# Shaping a nanobody against ThiS

ThiS is a small sulfur carrier protein involved in thiamine biosynthesis, and this version comes from Bacillales. The site in question spans exposed strands, the neighbouring loops, a short stretch of helix and the glycine-rich C-terminal tail.

Target sequence: MTLTINGVEKEIADTILTVEDLIHFFDWGHRVVIVEVNQTILTKDQHGSTTLRNGDQVEIVSFVGGG

Starting nanobody, 126 residues: QVQLVESGGGPVEAGGSLRLSCAASGRSVDDYHVAWFRQAPGKEREFLSVLIRGYDTYSIADSVKGRFTMSRDPAKITVYLQMNGLKPEDTAVYYCAAGTATRISLLFSPEGYDDWGQGTQVTVSS

Computed backbone of the complex, before any changes:
């Protein structure tokens, strides 16, 4: 499937099903990240239950400086 | 809609510390992004930090990173801003704000927040 991630189109393997899968695919699983899918911020609880579809717009950023 | 009340401001010497509190009434802070801003005389409101709804950590502005920290109490009705190493340039009115913005870009600007406290004055003498 094709996703737009941080403004860049990327081809993503169909084995990537959820936002959580995407986070781990990019090796971000050890960081706390904020995710916006199709202009809506997800809570951390929603990362595992939000499925990705072809054409989804994803913004992923790490937390800046906070603990 | 949530009512917010800041407290803990006041005069402080340079190098000192203050802990600001923001008490929410009517609703849990867990339902909102809760942020700290400040406004120095003649300036626009400056983003300082935010606890984003659904996350356990906060984001903080580079200008205060390492000196200011944000937290909330276990009952999740009060948020705090701990300010260390205060400088005269930190003199401002400090505001607590709550919002439900859905875009990451709005988390760091006043437009992303619907409910504001009255502010608490911090004055840092040299």
């Amino acid at each position: 499937m094709t996703l737009t991630i941080n403004g860049v189109e990327k081809e993503i393997a169909d084995t990537i099903l959820t936002v959580e899968d995407l986070i781990h695919f990019f090796d971000w699983g050890h960081r706390v990240v904020i995710v916006e899918v199709n202009q809506t911020i997800l809570t951390k609880d929603q990362h595992g239950s939000t499925t990705l579809r072809n054409g989804d717009q994803v913004e992923i950023v790490s937390f800046v400086g906070g603990g | 809609q949530v009512q917010l009340v800041e407290s803990g401001g006041g005069p402080v010497e340079a190098g000192g510390s203050l802990r600001l509190s923001c008490a929410a009434s009517g609703r849990s802070v867990d339902d909102y992004h809760v942020a700290w801003f400040r406004q120095a005389p003649g300036k626009e409101r400056e983003f300082l930090s935010v606890l984003i709804r659904g996350y356990d950590t906060y984001s903080i502005a580079d200008s205060v990173k390492g000196r200011f920290t944000m937290s909330r109490d276990p009952a999740k009705i009060t948020v705090y801003l701990q300010m260390n190493g205060l400088k005269p340039e930190d003199t401002a009115v400090y505001y607590c704000a709550a919002g439900t913005a859905t875009r990451i870009s709005l988390l760091f600007s006043p437009e992303g927040y619907d409910d504001w406290g009255q502010g608490t004055q911090v004055t840092v003498s040299s």

All structures and binding effects described here were predicted by computation, not measured. Residues are numbered sequentially along each chain, without an antibody numbering scheme. A script chose the mutations, and each mutant was built on the best design so far and compared with it.

## The CDR2 and CDR3 loops

G54I+Y55A+I104L+L107P yielded a binder predicted to grip ThiS far less firmly than the starting design. In CDR2, Gly54 had made a backbone hydrogen bond with target Lys44, while Tyr55 lay against target Ile34, His47 and Phe63. In CDR3, Ile104 and Leu107 had both touched target Ile41. The mutant could not be placed reliably, and with both loops altered, no single mutation could be blamed.

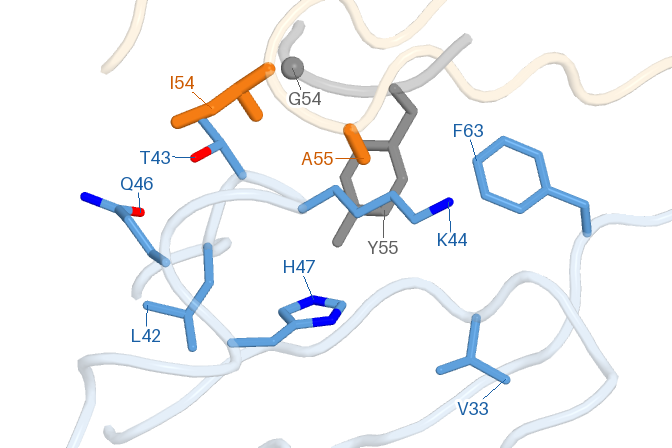
Y55A and G54I laid onto the earlier pose near target Lys44, His47 and Phe63, with old side chains gray, new ones orange and target residues blue. Dashes in these pictures mark polar contacts in a single prediction; the text counts only contacts that most of the models share.

With T57S, the modelled interaction was essentially undisturbed. Serine kept this CDR2 position against target Val32 and Phe63, and binder Tyr58 gained a hydrogen bond to the backbone of target Gly66. Threonine's methyl group seemed dispensable, but removing it brought no clear benefit, so the starting design stayed.

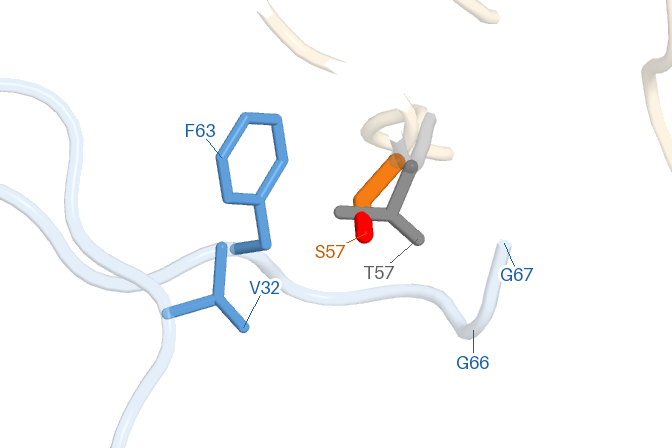
T57S beside target Val32, Phe63, Gly66 and Gly67.

The predicted consequence of R103W for complex formation was a large loss. Arg103, in CDR3, had formed a salt bridge with target Glu36 and rested against target Gln39. Tryptophan is bulky and uncharged, so it probably could not replace that pairing, and no dependable binding pose emerged.

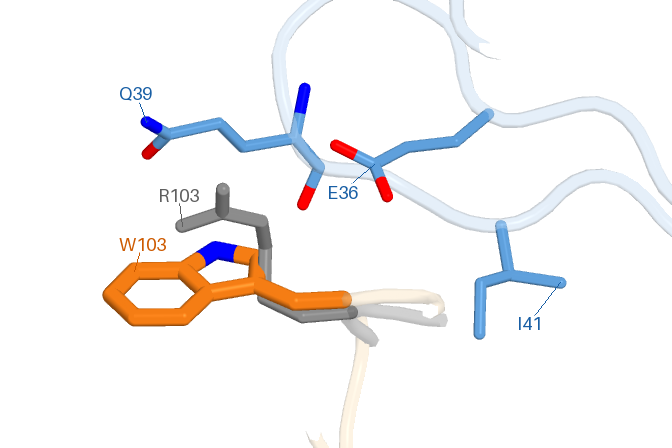
R103W with target Glu36, Gln39 and Ile41.

Computed affinity after I52M+Y55D+T102S+R103K was sharply reduced. Binder Ile52 and Tyr55 had covered target Ile34 and Phe63, while Thr102 and Arg103 held the stretch from target Glu36 to Ile41. Putting a charged aspartate against a hydrophobic patch was a plausible cause, but the mutant's position was uncertain and the milder substitutions could not be judged separately.

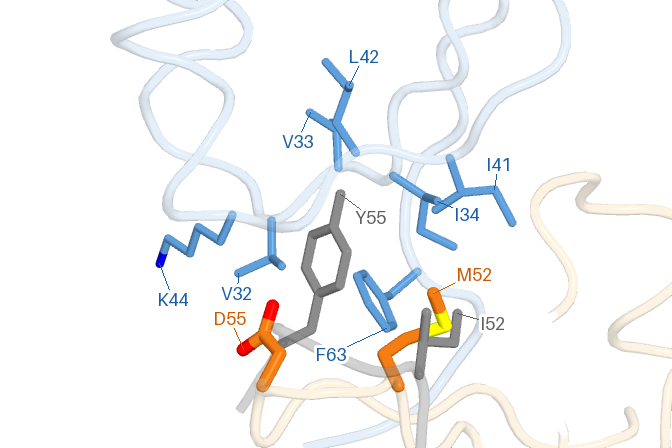
Y55D and I52M superimposed on the earlier pose, near target Ile34, Lys44 and Phe63.

The R53K+Y58P+R103N+L107E mutant was predicted to bind much worse. Binder Arg53 had only grazed target Thr43, whereas Tyr58, Arg103 and Leu107 had met target Gly66, Glu36 and Ile41, respectively. No convincing complex was found. Losing the salt bridge and placing a charge beside an isoleucine may both have hurt, as may proline's constraint on the CDR2 backbone.

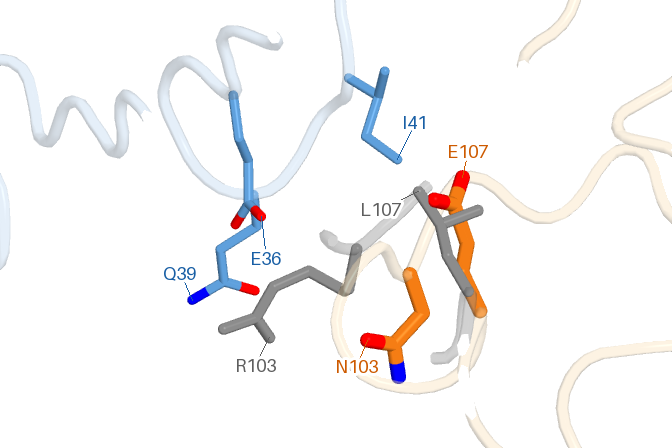
R103N and L107E laid onto the earlier pose beside target Glu36, Gln39 and Ile41.

## CDR3 along target Glu36 to Ile41

Next came T102Y, which diminished predicted binding. Binder Thr102 had hydrogen-bonded to the backbone of target Gln39 and paired its own backbone with that of target Ile41. Tyrosine carries its hydroxyl much farther out and probably suited this close approach poorly, though there was no trustworthy pose to confirm it.

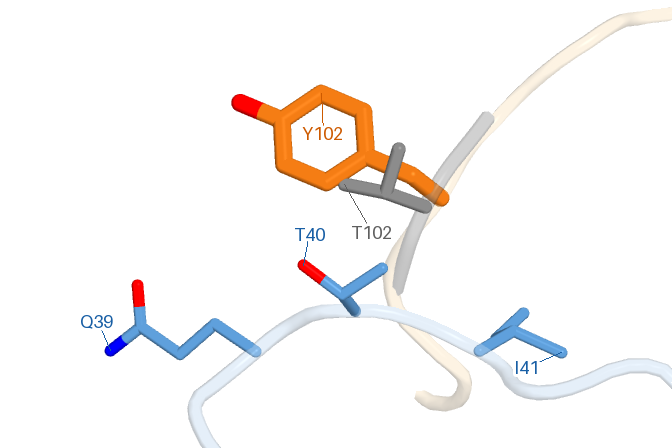
T102Y beside target Gln39, Thr40 and Ile41.

R103H gave a binder expected to hold ThiS less firmly than the best design so far, still the original. Histidine stayed against target Gln39 and hydrogen-bonded to target Glu36, but the salt bridge was gone. A shorter, mostly neutral side chain was apparently only a partial substitute for arginine.

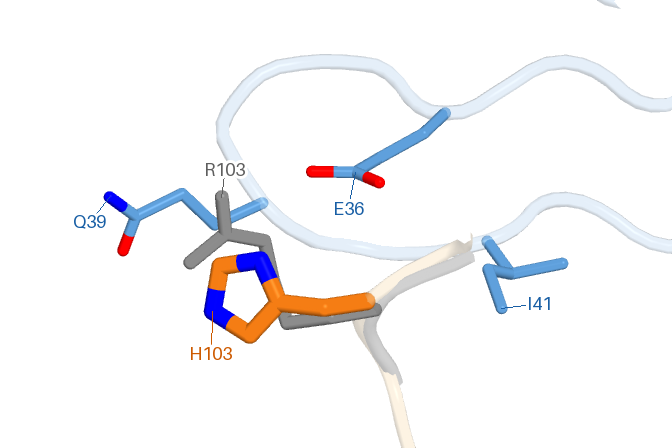
R103H with target Glu36, Gln39 and Ile41.

## CDR2, the hydrophobic patch and the tail

T57N reinforced the modelled interaction and was carried forward. Asparagine preserved the contacts with target Val32 and Phe63 and also reached the target's terminal Gly67, touching it and hydrogen-bonding to its backbone. A glycine tail offers little except backbone, which may explain why an amide with more reach than threonine or serine suited it.

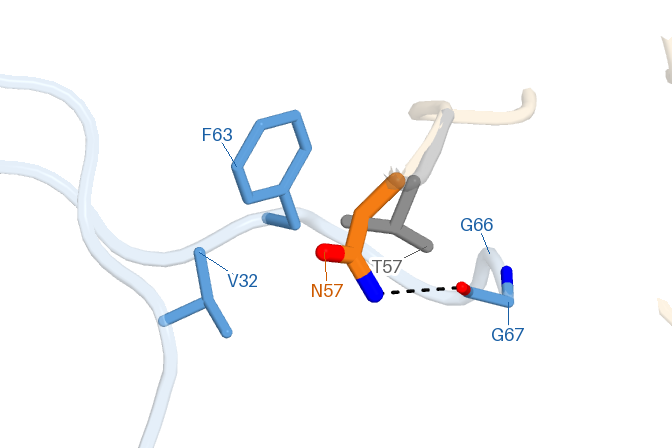
T57N among target Val32, Phe63, Gly66 and Gly67.

For Y55F, the computed result was a loss of binding relative to the Asn57 design. Binder Tyr55 had hydrogen-bonded to target His47 and to the backbone of target Val35 and Leu42. Phenylalanine kept much of the packing but none of those bonds, and the bonds from binder Gly54 to target Lys44 and from binder Asn57 to target Gly67 also disappeared. The hydroxyl therefore seemed to help seat the whole loop.

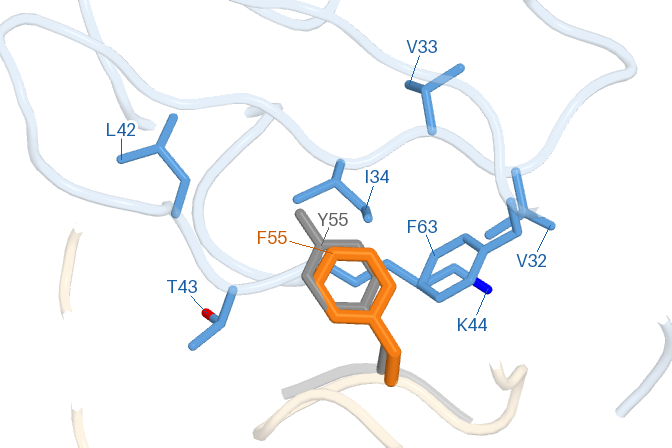
Y55F surrounded by target Ile34, Leu42, Thr43, Lys44 and Phe63.

Predicted affinity fell steeply after H33N+Y55R+Y58S+S59A. His33, in CDR1, and Ser59, in CDR2, had made only glancing contacts. Binder Tyr55, however, had covered the hydrophobic patch, and Tyr58 had lain along target Gly66 and Gly67. Removing both rings was a likely cause, although the mutant had no well-defined pose and the effects could not be separated.

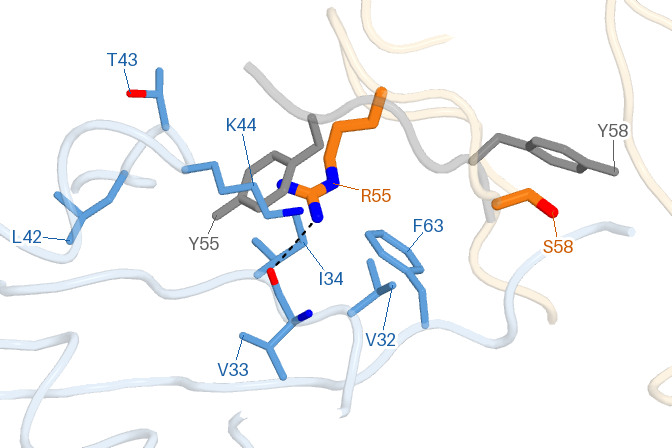
Y55R and Y58S with target Val32, Ile34, Lys44 and Phe63.

The D31E+V34A+N57S+S109R mutant was computed to bind worse. Binder positions 31 and 34 in CDR1 and 109 in CDR3 had no lasting contact with ThiS before or after. Ser57 still touched target Val32 and Phe63 but let go of Gly67, and framework residues Ile60 and Lys65 lost contacts with the target's tail. A looser tail would fit the result, though the other mutations may have contributed indirectly.

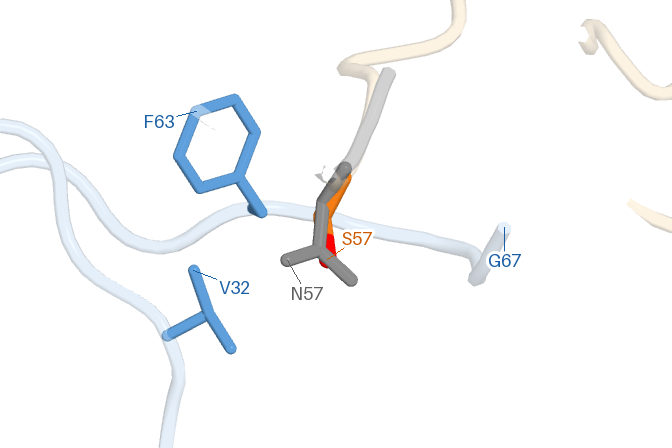
N57S near target Val32, Phe63 and Gly67.

Another combination, V34A+I52V+N57A+S109R, also diminished predicted binding. Binder Val52 still met target Ile34 and Phe63, and binder positions 34 and 109 stayed out of steady contact. Ala57, with no polar group on its side chain, lost target Gly67, as did binder Tyr58, while binder Lys65 left target Gly65. This again pointed to the tail without isolating the cause.

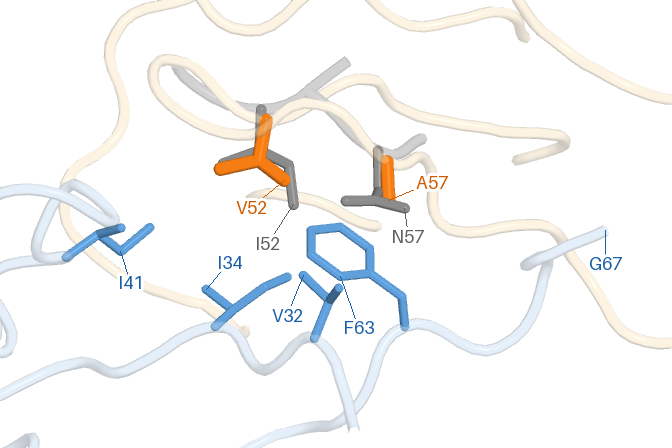
N57A and I52V with target Val32, Ile34, Phe63 and Gly67.

## Around the target's strands

R103T produced a binder whose modelled grip was weaker than that of the best design so far. Threonine touched target Glu36 and Gln39 but could not form a salt bridge. Farther away, binder Asn57 and Ile60 lost hydrogen bonds to the tail, although Tyr58 and Lys65 picked up contacts there. As with histidine, staying near the glutamate seemed insufficient without arginine's charge and reach.

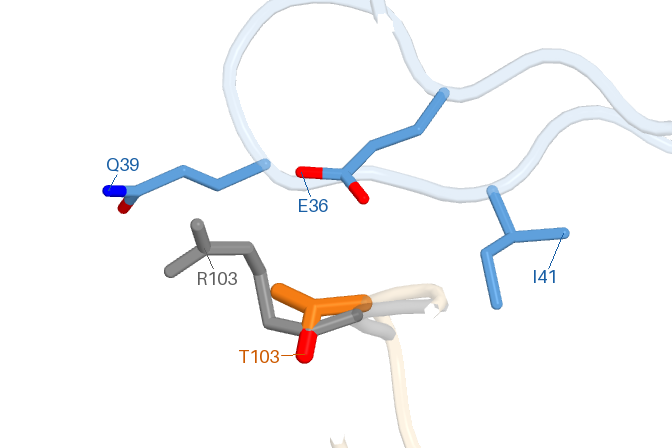
R103T beside target Glu36, Gln39 and Ile41.

With I52P, the predicted interaction was strengthened, and Pro52 joined Asn57 in the best design so far. Proline lay against target Ile34 and Phe63 just as isoleucine had, so the contacts did not explain the gain. One possibility is that its ring steadied CDR2 in a shape suited to binding.

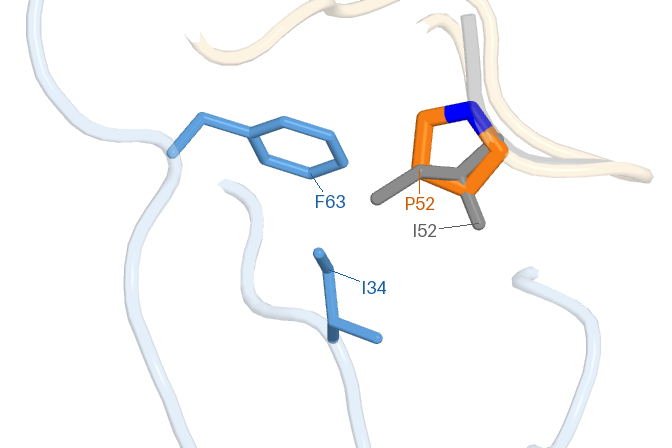
I52P against target Ile34 and Phe63.

G54S+Y55L+Y58F+T102V brought a large loss in predicted complex formation. Leucine could not supply binder Tyr55's side-chain hydrogen bonds, and valine lacked the hydroxyl that Thr102 had offered to target Gln39. Binder Gly54, by target Lys44, and Tyr58, by the tail, changed too. With no reliable placement of the mutant, the missing hydroxyls remained only a plausible explanation.

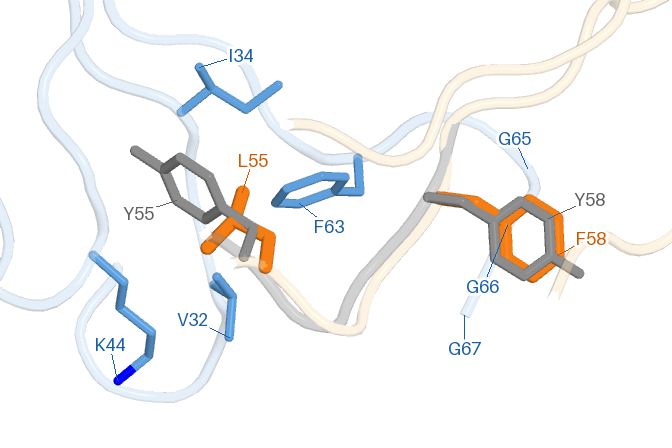
Y55L and Y58F overlaid on the earlier pose near target Ile34, Lys44, Phe63 and Gly65 to Gly67.

Expected affinity after I104L was greatly reduced. Leucine kept this CDR3 position's backbone hydrogen bond to target Glu36 and its contacts with target Ile34, Glu59 and Val61, but lost Val35 and Ile41. In CDR2, Gly54 and Tyr55 lost their respective bonds to target Lys44 and Val35, while Asp56 and Asn57 gained bonds to the tail. Leucine branches one carbon farther from the backbone than isoleucine, and that small difference may have shifted how both loops sat.

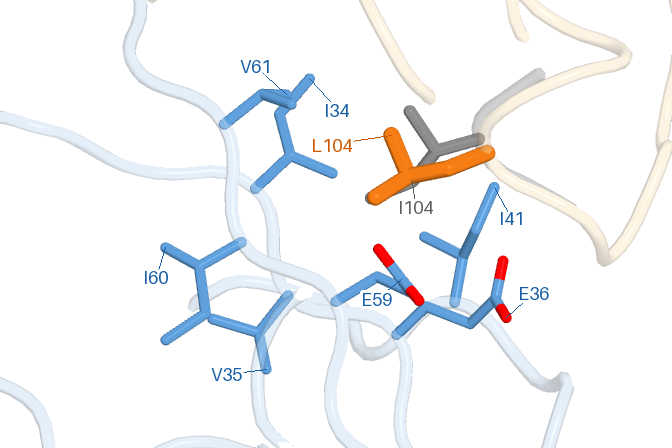
I104L among target Ile34, Val35, Glu36, Ile41, Glu59 and Val61.

## The edges of the interface

The D31L+S105W+F108Y+S109R mutant was predicted to bind better, and all four mutations were kept. None of the original residues had touched ThiS consistently, and afterwards only Tyr108, in CDR3, brushed target Ile34. The contacts did not account for the improvement. An effect on loop shape was possible, but no individual mutation could be credited.

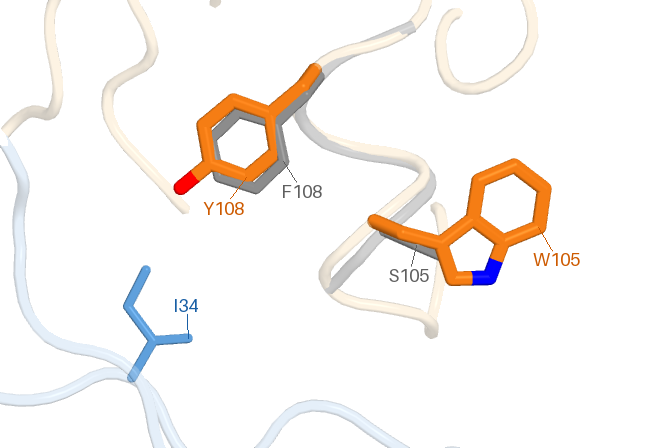
F108Y and S105W shown with target Ile34.

Applied to that design, N57T diminished computed binding and was not kept. Threonine retained target Val32 and Phe63 but lost Gly67. Binder Ser59 and Ile60 also lost their hydrogen bonds to the backbone of target Val64, and Tyr55 parted from target Val32. Asn57 had no longer shown its own bond to Gly67 in this background, so its advantage probably extended to positioning the tail more generally.

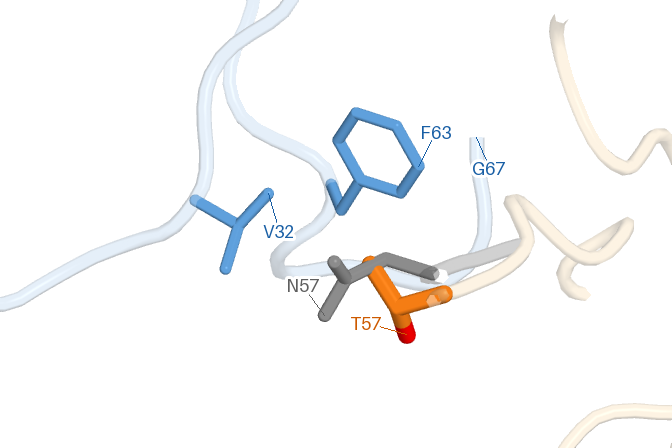
N57T beside target Val32, Phe63 and Gly67.

## What ThiS wants from a binder

The best design overall carried D31L+I52P+T57N+S105W+F108Y+S109R. It was predicted to bind far better than the starting nanobody, with a confidently modelled interface.

Final sequence: QVQLVESGGGPVEAGGSLRLSCAASGRSVDLYHVAWFRQAPGKEREFLSVLPRGYDNYSIADSVKGRFTMSRDPAKITVYLQMNGLKPEDTAVYYCAAGTATRIWLLYRPEGYDDWGQGTQVTVSS

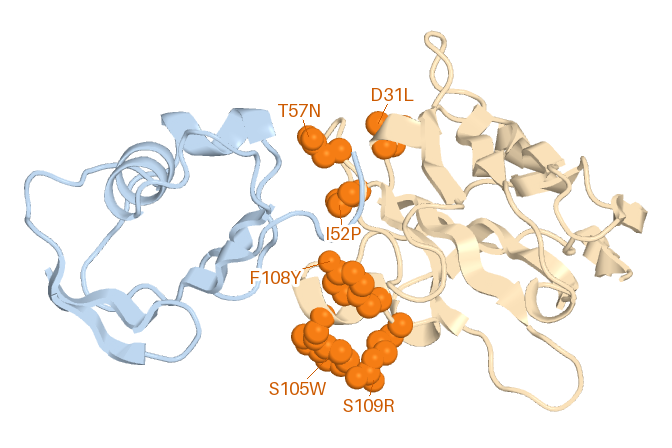
The whole final complex, with ThiS pale blue, the nanobody pale orange and side chains that differ from the start as orange spheres.

In CDR2, the predictions favor tyrosine at position 55, with a ring to cover target Ile34 and Phe63 and a hydroxyl for nearby polar groups. They prefer proline over isoleucine at 52. At 57 they favor asparagine, which reached target Gly67 where threonine, serine and alanine did not. Binder Tyr58, Ser59, Ile60 and Lys65 complete the modelled hold on the tail.

In CDR3, they favor a small polar threonine at 102 against the target's backbone, a long, positively charged arginine at 103 for target Glu36, and the particular shape of isoleucine at 104 against the strands, with Leu107 covering target Ile41. Binder Leu31, Trp105, Tyr108 and Arg109 are supported only as a group, and Gly54, Tyr58 and Leu107 were never changed alone, so their requirements are less certain.

The predictions argue against removing the hydroxyl at 55, shortening 57, putting large aromatics at 102 or 103, or giving up the salt bridge. Even swaps usually considered conservative, tyrosine to phenylalanine at 55 and isoleucine to leucine at 104, weakened predicted binding at the centre of this interface.